Side-chain swaps in a minibinder against an SMI1/KNR4 family protein

The binder covers a surface of an SMI1/KNR4 family protein from Eubacteriales that consists of an exposed strand, its flanking loops and a neighboring patch around a short helix. Nothing here rests on binding measurements, as every structure and outcome is a prediction.

Target sequence, possibly one domain of the protein: MKTVYWDMSELSPNSGIFGISSSEVNVVPAGTTFRVMSPRTREQTPQYGEVEERYGIFFFFSDRDELEAPFFAVPRLELFARDREGGWFGTSTCGEEEVYYITPEGEPFRVSNSMKEFARRLLAGEDWRELWEPAQGLALYPSKEAAARAVELVPLSELLPKDWKGAEER

Starting binder, 82 residues: SSKALKMLRIREIEREGGKRKYRVEIEFNMERKSIKLVQNDFAEIMDLLFELNNNDDLSDEEIQELKDKIKETAERISEKIQ

Structure prediction before any mutation:
């Protein structure tokens, strides 16, 4: 089975995610995206502030954060927070939403099997750092071009018609 | 299972302003060469997901209708590639 990756880094409409597998090929989403929340969400959900204060984990909000992807993730990673040391938190966006921490040096660790469990531990006051496991099957490249040299990246035109424009806008 | 569609989940997630955001997770068992046969069906799923996430005037019934259309489109892909 050959794995190829389709680049969703700039064209993932509202977090749509596809996987395609066969006896011959497995097509997996790739790229780094962000989960950015509104100031209203912060005001309505005091738990974000409590986690920020207790752990130094800073979630992204549109009124204070302007973000540029620090790496190209394979498979796809959705970044949702940073710590004060410059590390990143992200989720896999399929299955159980596994949670990863990427150190400031760029080394990935799996810190939870699901976002739900990660949230439960933080709200219970537990030390998330003691649950680190080396990440398996997650690679971080300094750029899309570097990733394309290491794995087979597939453009959206292979999965979608060339004339498909994406219905989004902002 | 002999069916090409192995998994479909339409997941509701929190979104800005308390409005819901949906994600679609699909797994097919298909050969890579078959993808071109169903590119328009993939595009339809992406368009339906965009409507779900960006039309603030949808009723609960209309939301369910869009979810059902995503399921129907995924089943159509499965039939085309078997």
């Amino acid at each position: 089975m050959k794995t190829v990756y389709w680049d969703m880094s700039e064209l993932s409409p509202n977090s749509g995610i596809f996987g395609i597998s066969s006896s011959e090929v497995n097509v997996v989403p790739a790229g780094t995206t962000f989960r950015v929340m509104s100031p209203r969400t912060r005001e309505q959900t005091p738990q974000y502030g409590e986690v920020e204060e207790r752990y130094g984990i800073f979630f992204f909000f549109s009124d204070r954060d302007e973000l540029e992807a620090p790496f190209f993730a394979v498979p796809r990673l959705e970044l949702f927070a940073r710590d004060r040391e410059g590390g990143w938190f992200g989720t896999s966006t399929c299955g159980e939403e596994e949670v990863y921490y990427i150190t400031p040096e760029g080394e990935p660790f799996r810190v939870s099997n699901s976002m739900k469990e990660f949230a439960r531990r933080l709200l219970a006051g537990e030390d998330w750092r003691e649950l680190w496991e080396p990440a398996q099957g997650l690679a971080l490249y300094p750029s899309k071009e570097a990733a394309a040299r290491a794995v087979e990246l597939v453009p959206l035109s292979e999965l979608l018609p060339k004339d498909w424009k994406g219905a989004e806008e902002r | 299972s002999s069916k090409a569609l192995k998994m479909l989940r339409i997941r509701e997630i929190e979104r800005e302003g308390g409005k819901r955001k949906y994600r679609v997770e699909i797994e097919f068992n298909m050969e890579r060469k078959s993808i071109k046969l169903v590119q328009n069906d993939f595009a339809e799923i992406m368009d339906l997901l965009f409507e779900l996430n960006n039309n603030d005037d949808l009723s609960d019934e209309e939301i369910q209708e869009l979810k059902d259309k995503i399921k129907e489109t995924a089943e159509r892909i499965s039939e085309k590639i078997q």

The binder's second strand pairs with target I17 to S21, while its first helix lies across target F18, I20, L159, P161 and W164. Each mutant is built on the current lead, initially this starting design, and compared with it. Swaps always name binder residues.

The first mutant combines E27→K, F28→Y and I35→L. E27 and the F28 backbone hydrogen-bond to target S21, and I35 rests against target L159. Predicted binding is essentially unchanged, and the lead stays. K27 still touches target S21, Y28 keeps the strand pairing, and L35 takes over the hydrophobic contact.

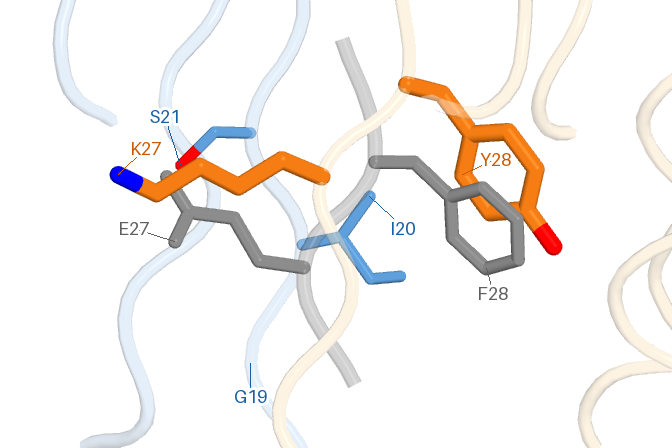
F28→Y and E27→K beside target G19, I20 and S21, with old side chains gray, new ones orange and target residues blue. Only one of the repeated predictions is pictured each time, with dashes for its possible hydrogen bonds; the text counts only contacts that most of the models share.

K21→A, I35→E and F50→V replace a strand lysine with no stable contact and the helix residues facing target L159 and A167. The modelled interface deteriorates sharply, leaving no reliable binding mode. A carboxylate in the hydrophobic site of I35 is a plausible cause, though the swaps are not separated.

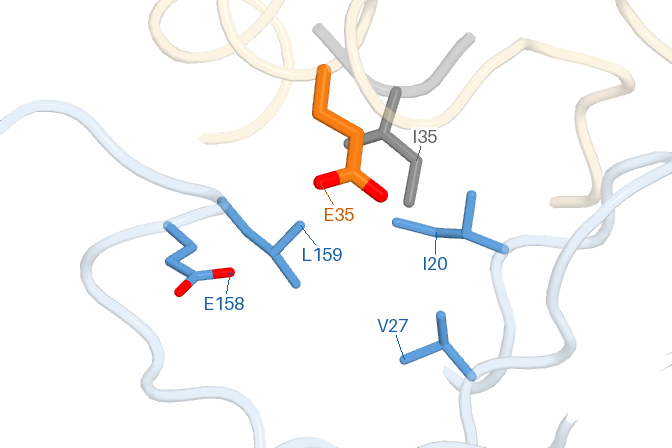
I35→E near target I20, V27, E158 and L159.

E14→I, N40→V and N53→F put hydrophobic groups at polar positions that only graze target T41, P161 and N14, respectively. These swaps are expected to hurt greatly. The binder cannot be placed with confidence, which such marginal contacts do not explain.

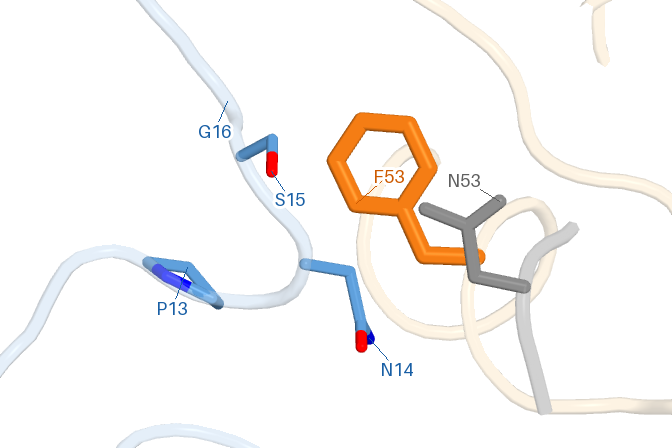
N53→F near target P13 to G16, with the mutant laid onto the earlier design's pose.

Next come R23→N, E25→Y and Q39→R. R23 touches target I17 and forms salt bridges with target E78 and E97, E25 brushes target I17, T93 and G95, and Q39 hydrogen-bonds to the target backbone at S157, E158 and L160. Predicted binding is greatly improved, and this mutant becomes the current lead. N23 has no stable contact and Y25 only skims target T93, while R39 keeps the bonds to target S157 and E158 and lies along L159 to P161. Arginine may suit the carbonyls at this helix end, but no swap can be credited alone.

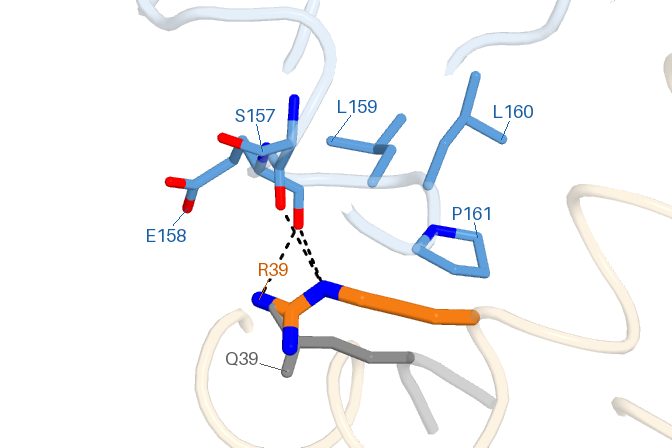
Q39→R beside target S157 to P161.

Y25→D, R39→Q and F50→I alter the light contact with target T93, the bonds to the target's helix end and a ring lying against target A167 and R170. The modelled interface deteriorates and the binder shifts. D25 makes no lasting contact, Q39 regains its original bonds, and I50 meets target W164 and A167. Losing the tyrosine or arginine may undo part of the earlier gain.

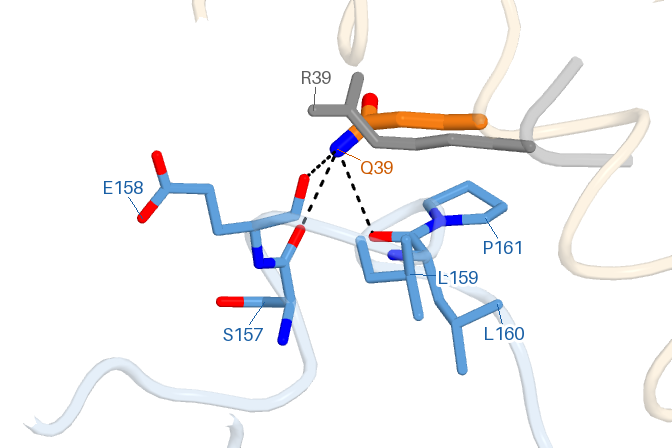
R39→Q beside target S157 to P161.

The next mutant carries I26→M, I35→F and S78→A. I26 pairs through its backbone with target G19, I35 touches target L159, and S78, in the second helix, has no stable target contact. The combination is expected to help and becomes the current lead. M26 lies against target F18 and extends the pairing to S21, while F35 reaches target V25, V27 and E158 as well as L159. Fuller hydrophobic coverage by either or both is the likely reason.

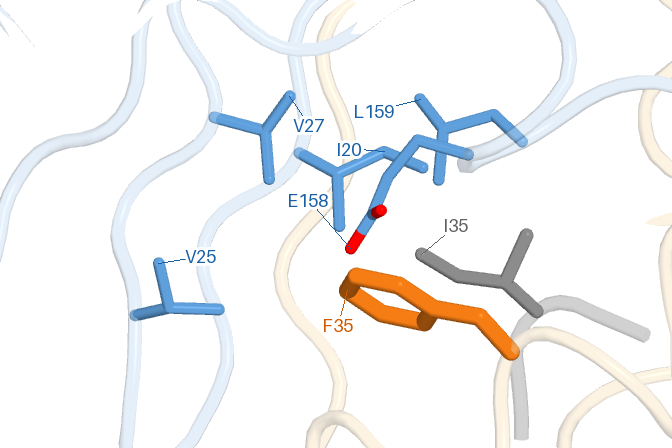
I35→F among target I20, V25, V27, E158 and L159.

M46→I changes a single helix residue nestled among target M8, F18, L160 and W164. Predicted binding is reduced. Isoleucine touches target W6 in place of M8 and keeps the other partners, so the long, flexible methionine probably fits this hollow better than a branched chain.

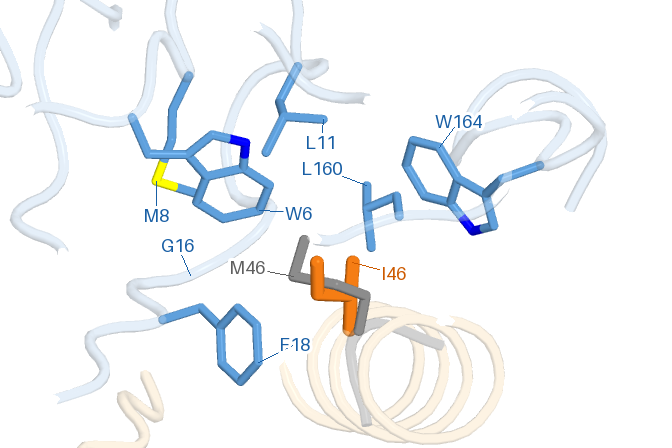
M46→I among target W6, M8, L11, G16, F18, L160 and W164.

I13→H, E16→Q and R32→L replace residues that touch target E97, A119 and V25, respectively, with R32 also forming salt bridges to target E152 and E158. The modelled interface deteriorates markedly. H13 hydrogen-bonds to target E97 and Q16 meets target Y48, but L32 retains only a backbone bond to target E24. The lost charge pairing is a likely contributor.

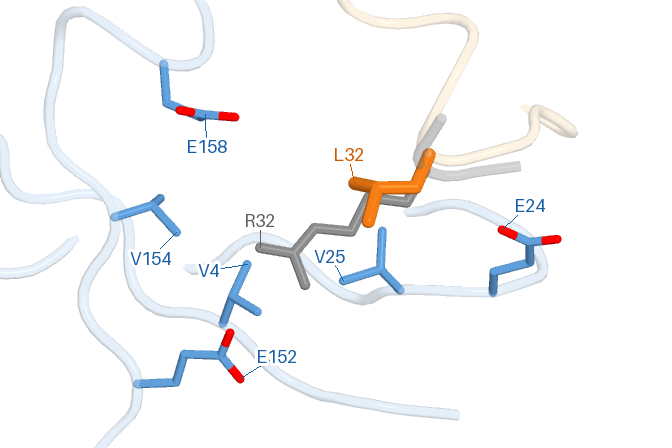
R32→L near target V4, E24, V25, E152, V154 and E158.

A43→V, D47→N and F50→L lie along one helix face. A43 sits against target P161 and W164, D47 bonds to target W164 and R170, and F50 touches target A167. Predicted binding is much reduced, with no dependable placement of the binder. Valine may crowd a tight spot, and neutral asparagine cannot form the salt bridge to target R170.

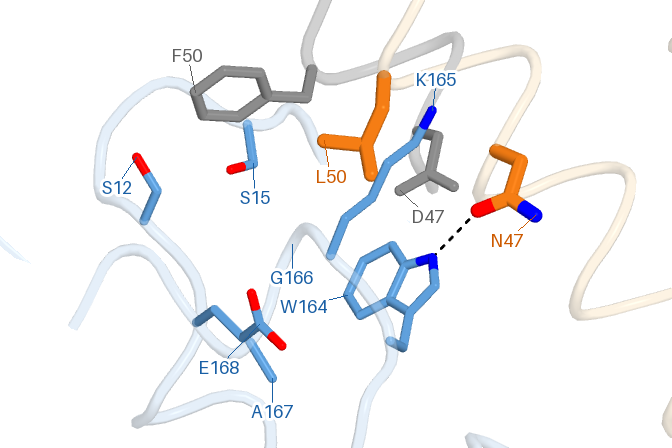
F50→L and D47→N near target S12, S15 and W164 to E168.

F50→L is then made alone, at the contact with target A167. Predicted binding stays about level, and the lead is retained. Leucine touches target S15, W164, G166 and A167, apparently an adequate substitute for the ring. This points to A43→V or D47→N in the preceding loss.

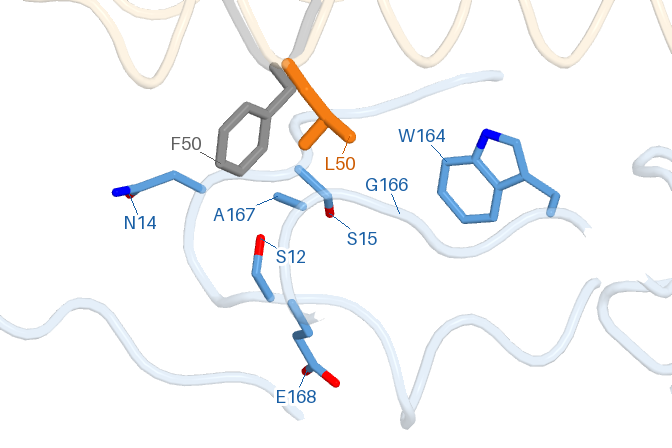
F50→L near target S12, N14, S15, W164 and G166 to E168.

In E31→K, D47→I and N53→T, the old residues are a loop glutamate close to the like-charged target E24, the partner of target W164 and R170, and an asparagine skimming target N14 to G16. The swaps are expected to hurt badly, and no trustworthy complex emerges. Removal of D47 is again a suspect, though it is not isolated.

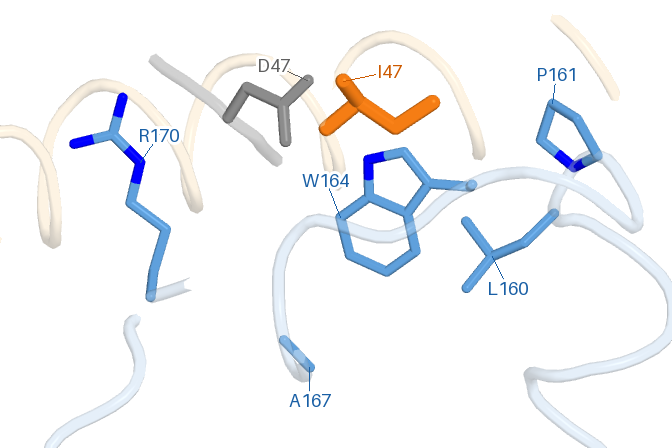
D47→I near target L160, P161, W164, A167 and R170.

R11→I, Y22→V and E31→M follow. R11 bonds to the target's G95 backbone and E96 carboxylate, Y22 brushes target G16 and I17, and E31 adjoins target E24. The modelled interface deteriorates severely. V22 and M31 keep similar contacts, but I11 merely grazes target G95, and the salt bridge from D47 to target R170 disappears. These polar losses probably outweigh any relief of repulsion at target E24.

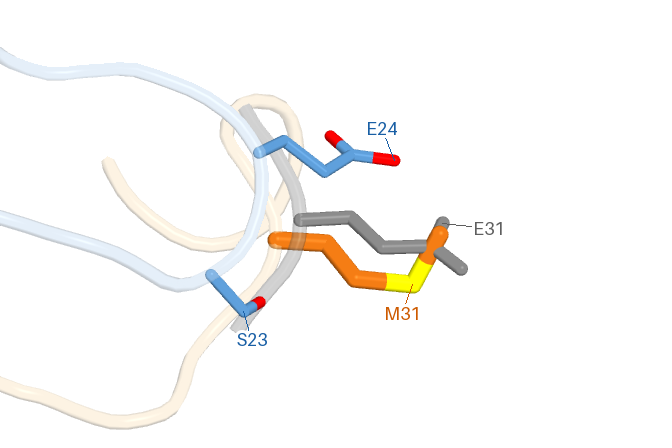
E31→M beside target S23 and E24.

I13→F, N23→Y and R32→K affect a contact with target E97, a hydrogen bond that N23 now makes to the target's I17 backbone, and the salt bridges to target E152 and E158. Predicted binding is reduced. F13 moves to target E96, Y23 touches target I17 without the bond, and K32 pairs only with target E158. Lysine may lack the reach and broad head needed to span both glutamates.

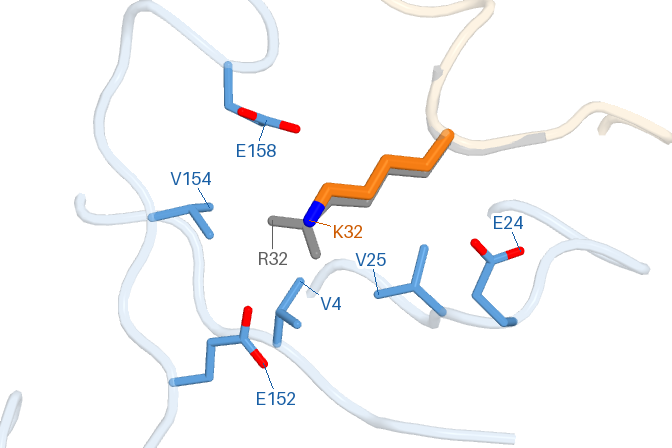
R32→K near target V4, E24, V25, E152, V154 and E158.

N40→E changes a helix residue in glancing contact with target P161. The swap is expected to make little difference and is not kept. Glutamate rests more fully against the proline, but this edge position probably leaves its charge in solvent.

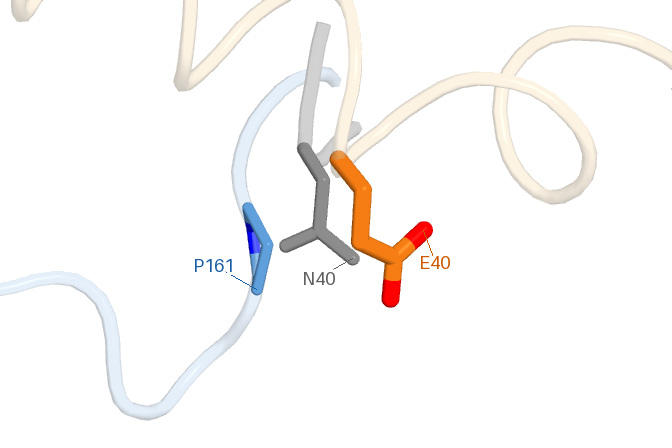
N40→E beside target P161.

N29→D adds a negative charge to a loop residue that only brushes target S23. The modelled interface improves, making this mutant the current lead. Aspartate touches target S23 just as lightly, so the contacts do not explain the gain.

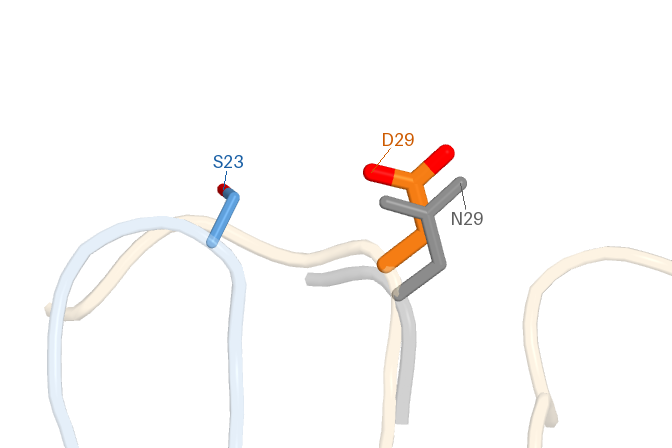
N29→D beside target S23.

F35→E, N40→Q and L49→F replace the ring against target V25, V27 and E158, the edge residue by target P161, and a leucine grazing target I17 and F18. Predicted binding is greatly reduced. Q40 meets target P161 and F49 covers target G16 to F18, but E35 has no stable contact, and R32 loses its salt bridge to target E158. As before, a carboxylate seems ill suited to a hydrophobic site bordered by a glutamate.

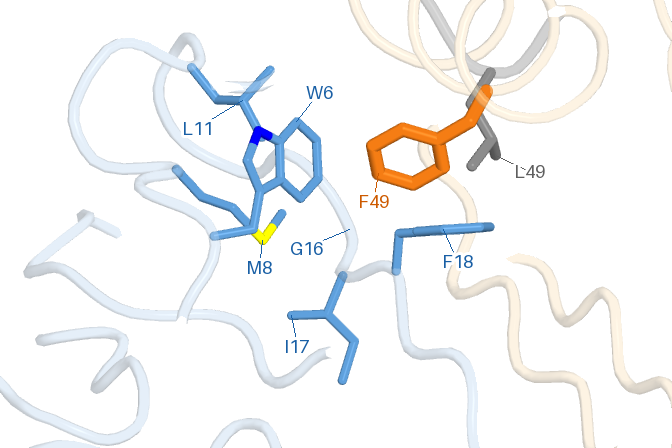
L49→F near target W6, M8, L11 and G16 to F18, with the old binder laid onto the new pose.

Y25→P alters a strand residue that now hydrogen-bonds to the target's T93 backbone and rests against target C94. This swap is expected to hurt greatly, and the binder has no credible placement. Besides removing those contacts, proline lacks a backbone NH and probably distorts the pairing strand.

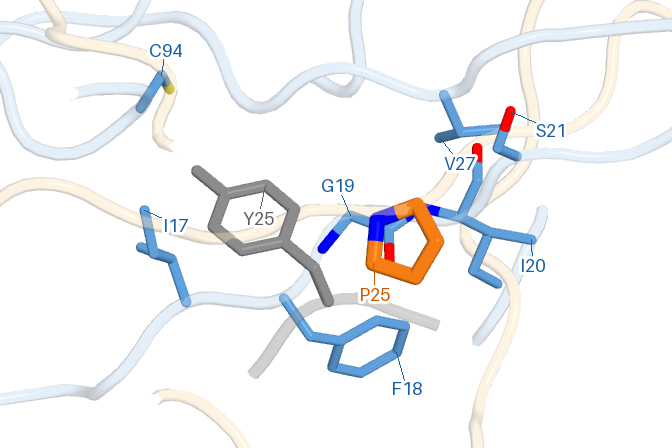
Y25→P near target I17 to S21, V27 and C94, with the mutant laid onto the earlier design's pose.

N23→R, R39→Q and F50→M change residues contacting target I17, S157 to P161, and S15 and A167, respectively. The modelled interface deteriorates substantially. R23 pairs with target E97 but lacks the bond to I17, Q39 bonds to target S157 and L160, and M50 meets target W164 and G166. V24 also loses its pairing with target G19, suggesting that a new salt bridge does not compensate for a disturbed strand.

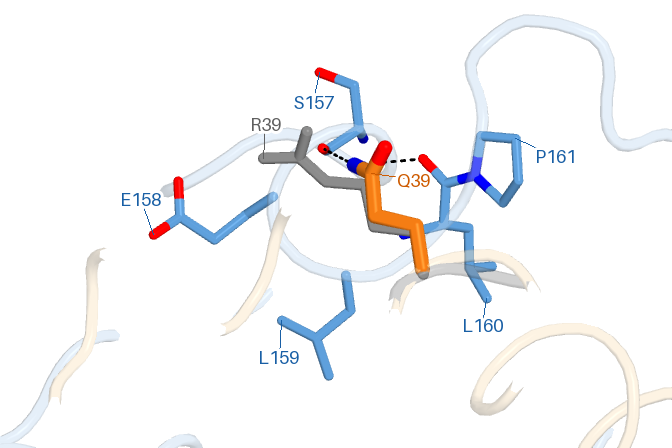
R39→Q beside target S157 to P161.

The best design overall is the N29→D mutant, which also carries R23→N, E25→Y, I26→M, I35→F, Q39→R and S78→A. Its interface is modelled with confidence, and its predicted binding is far better than that of the start.

Final binder: SSKALKMLRIREIEREGGKRKYNVYMEFDMERKSFKLVRNDFAEIMDLLFELNNNDDLSDEEIQELKDKIKETAERIAEKIQ

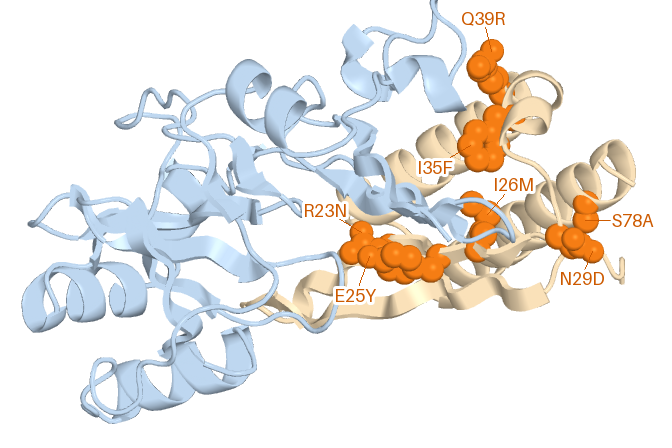
The final complex, with the target pale blue, the binder pale orange and side chains that differ from the start as orange spheres.

The predictions favor a binder whose strand pairs without interruption with target I17 to S21, carrying N23, Y25 and M26, followed by aspartate at loop position 29. Its helix should cover the target's hydrophobic patch with a large nonpolar group such as F35, along with F42, a small A43 and a flexible M46. Binder position 50 accepts phenylalanine or leucine, and position 40 tolerates glutamate.

Around this core, the models favor R32 for target E152 and E158, R39 for the backbone at target S157 and E158, R11 for target G95 and E96, and D47 for target W164 and R170, although these preferences rest on combined swaps. Single swaps argue against proline at binder position 25 and isoleucine at 46. Combined ones argue against a negative charge at 35 and against stripping the charged side chains that anchor the rim.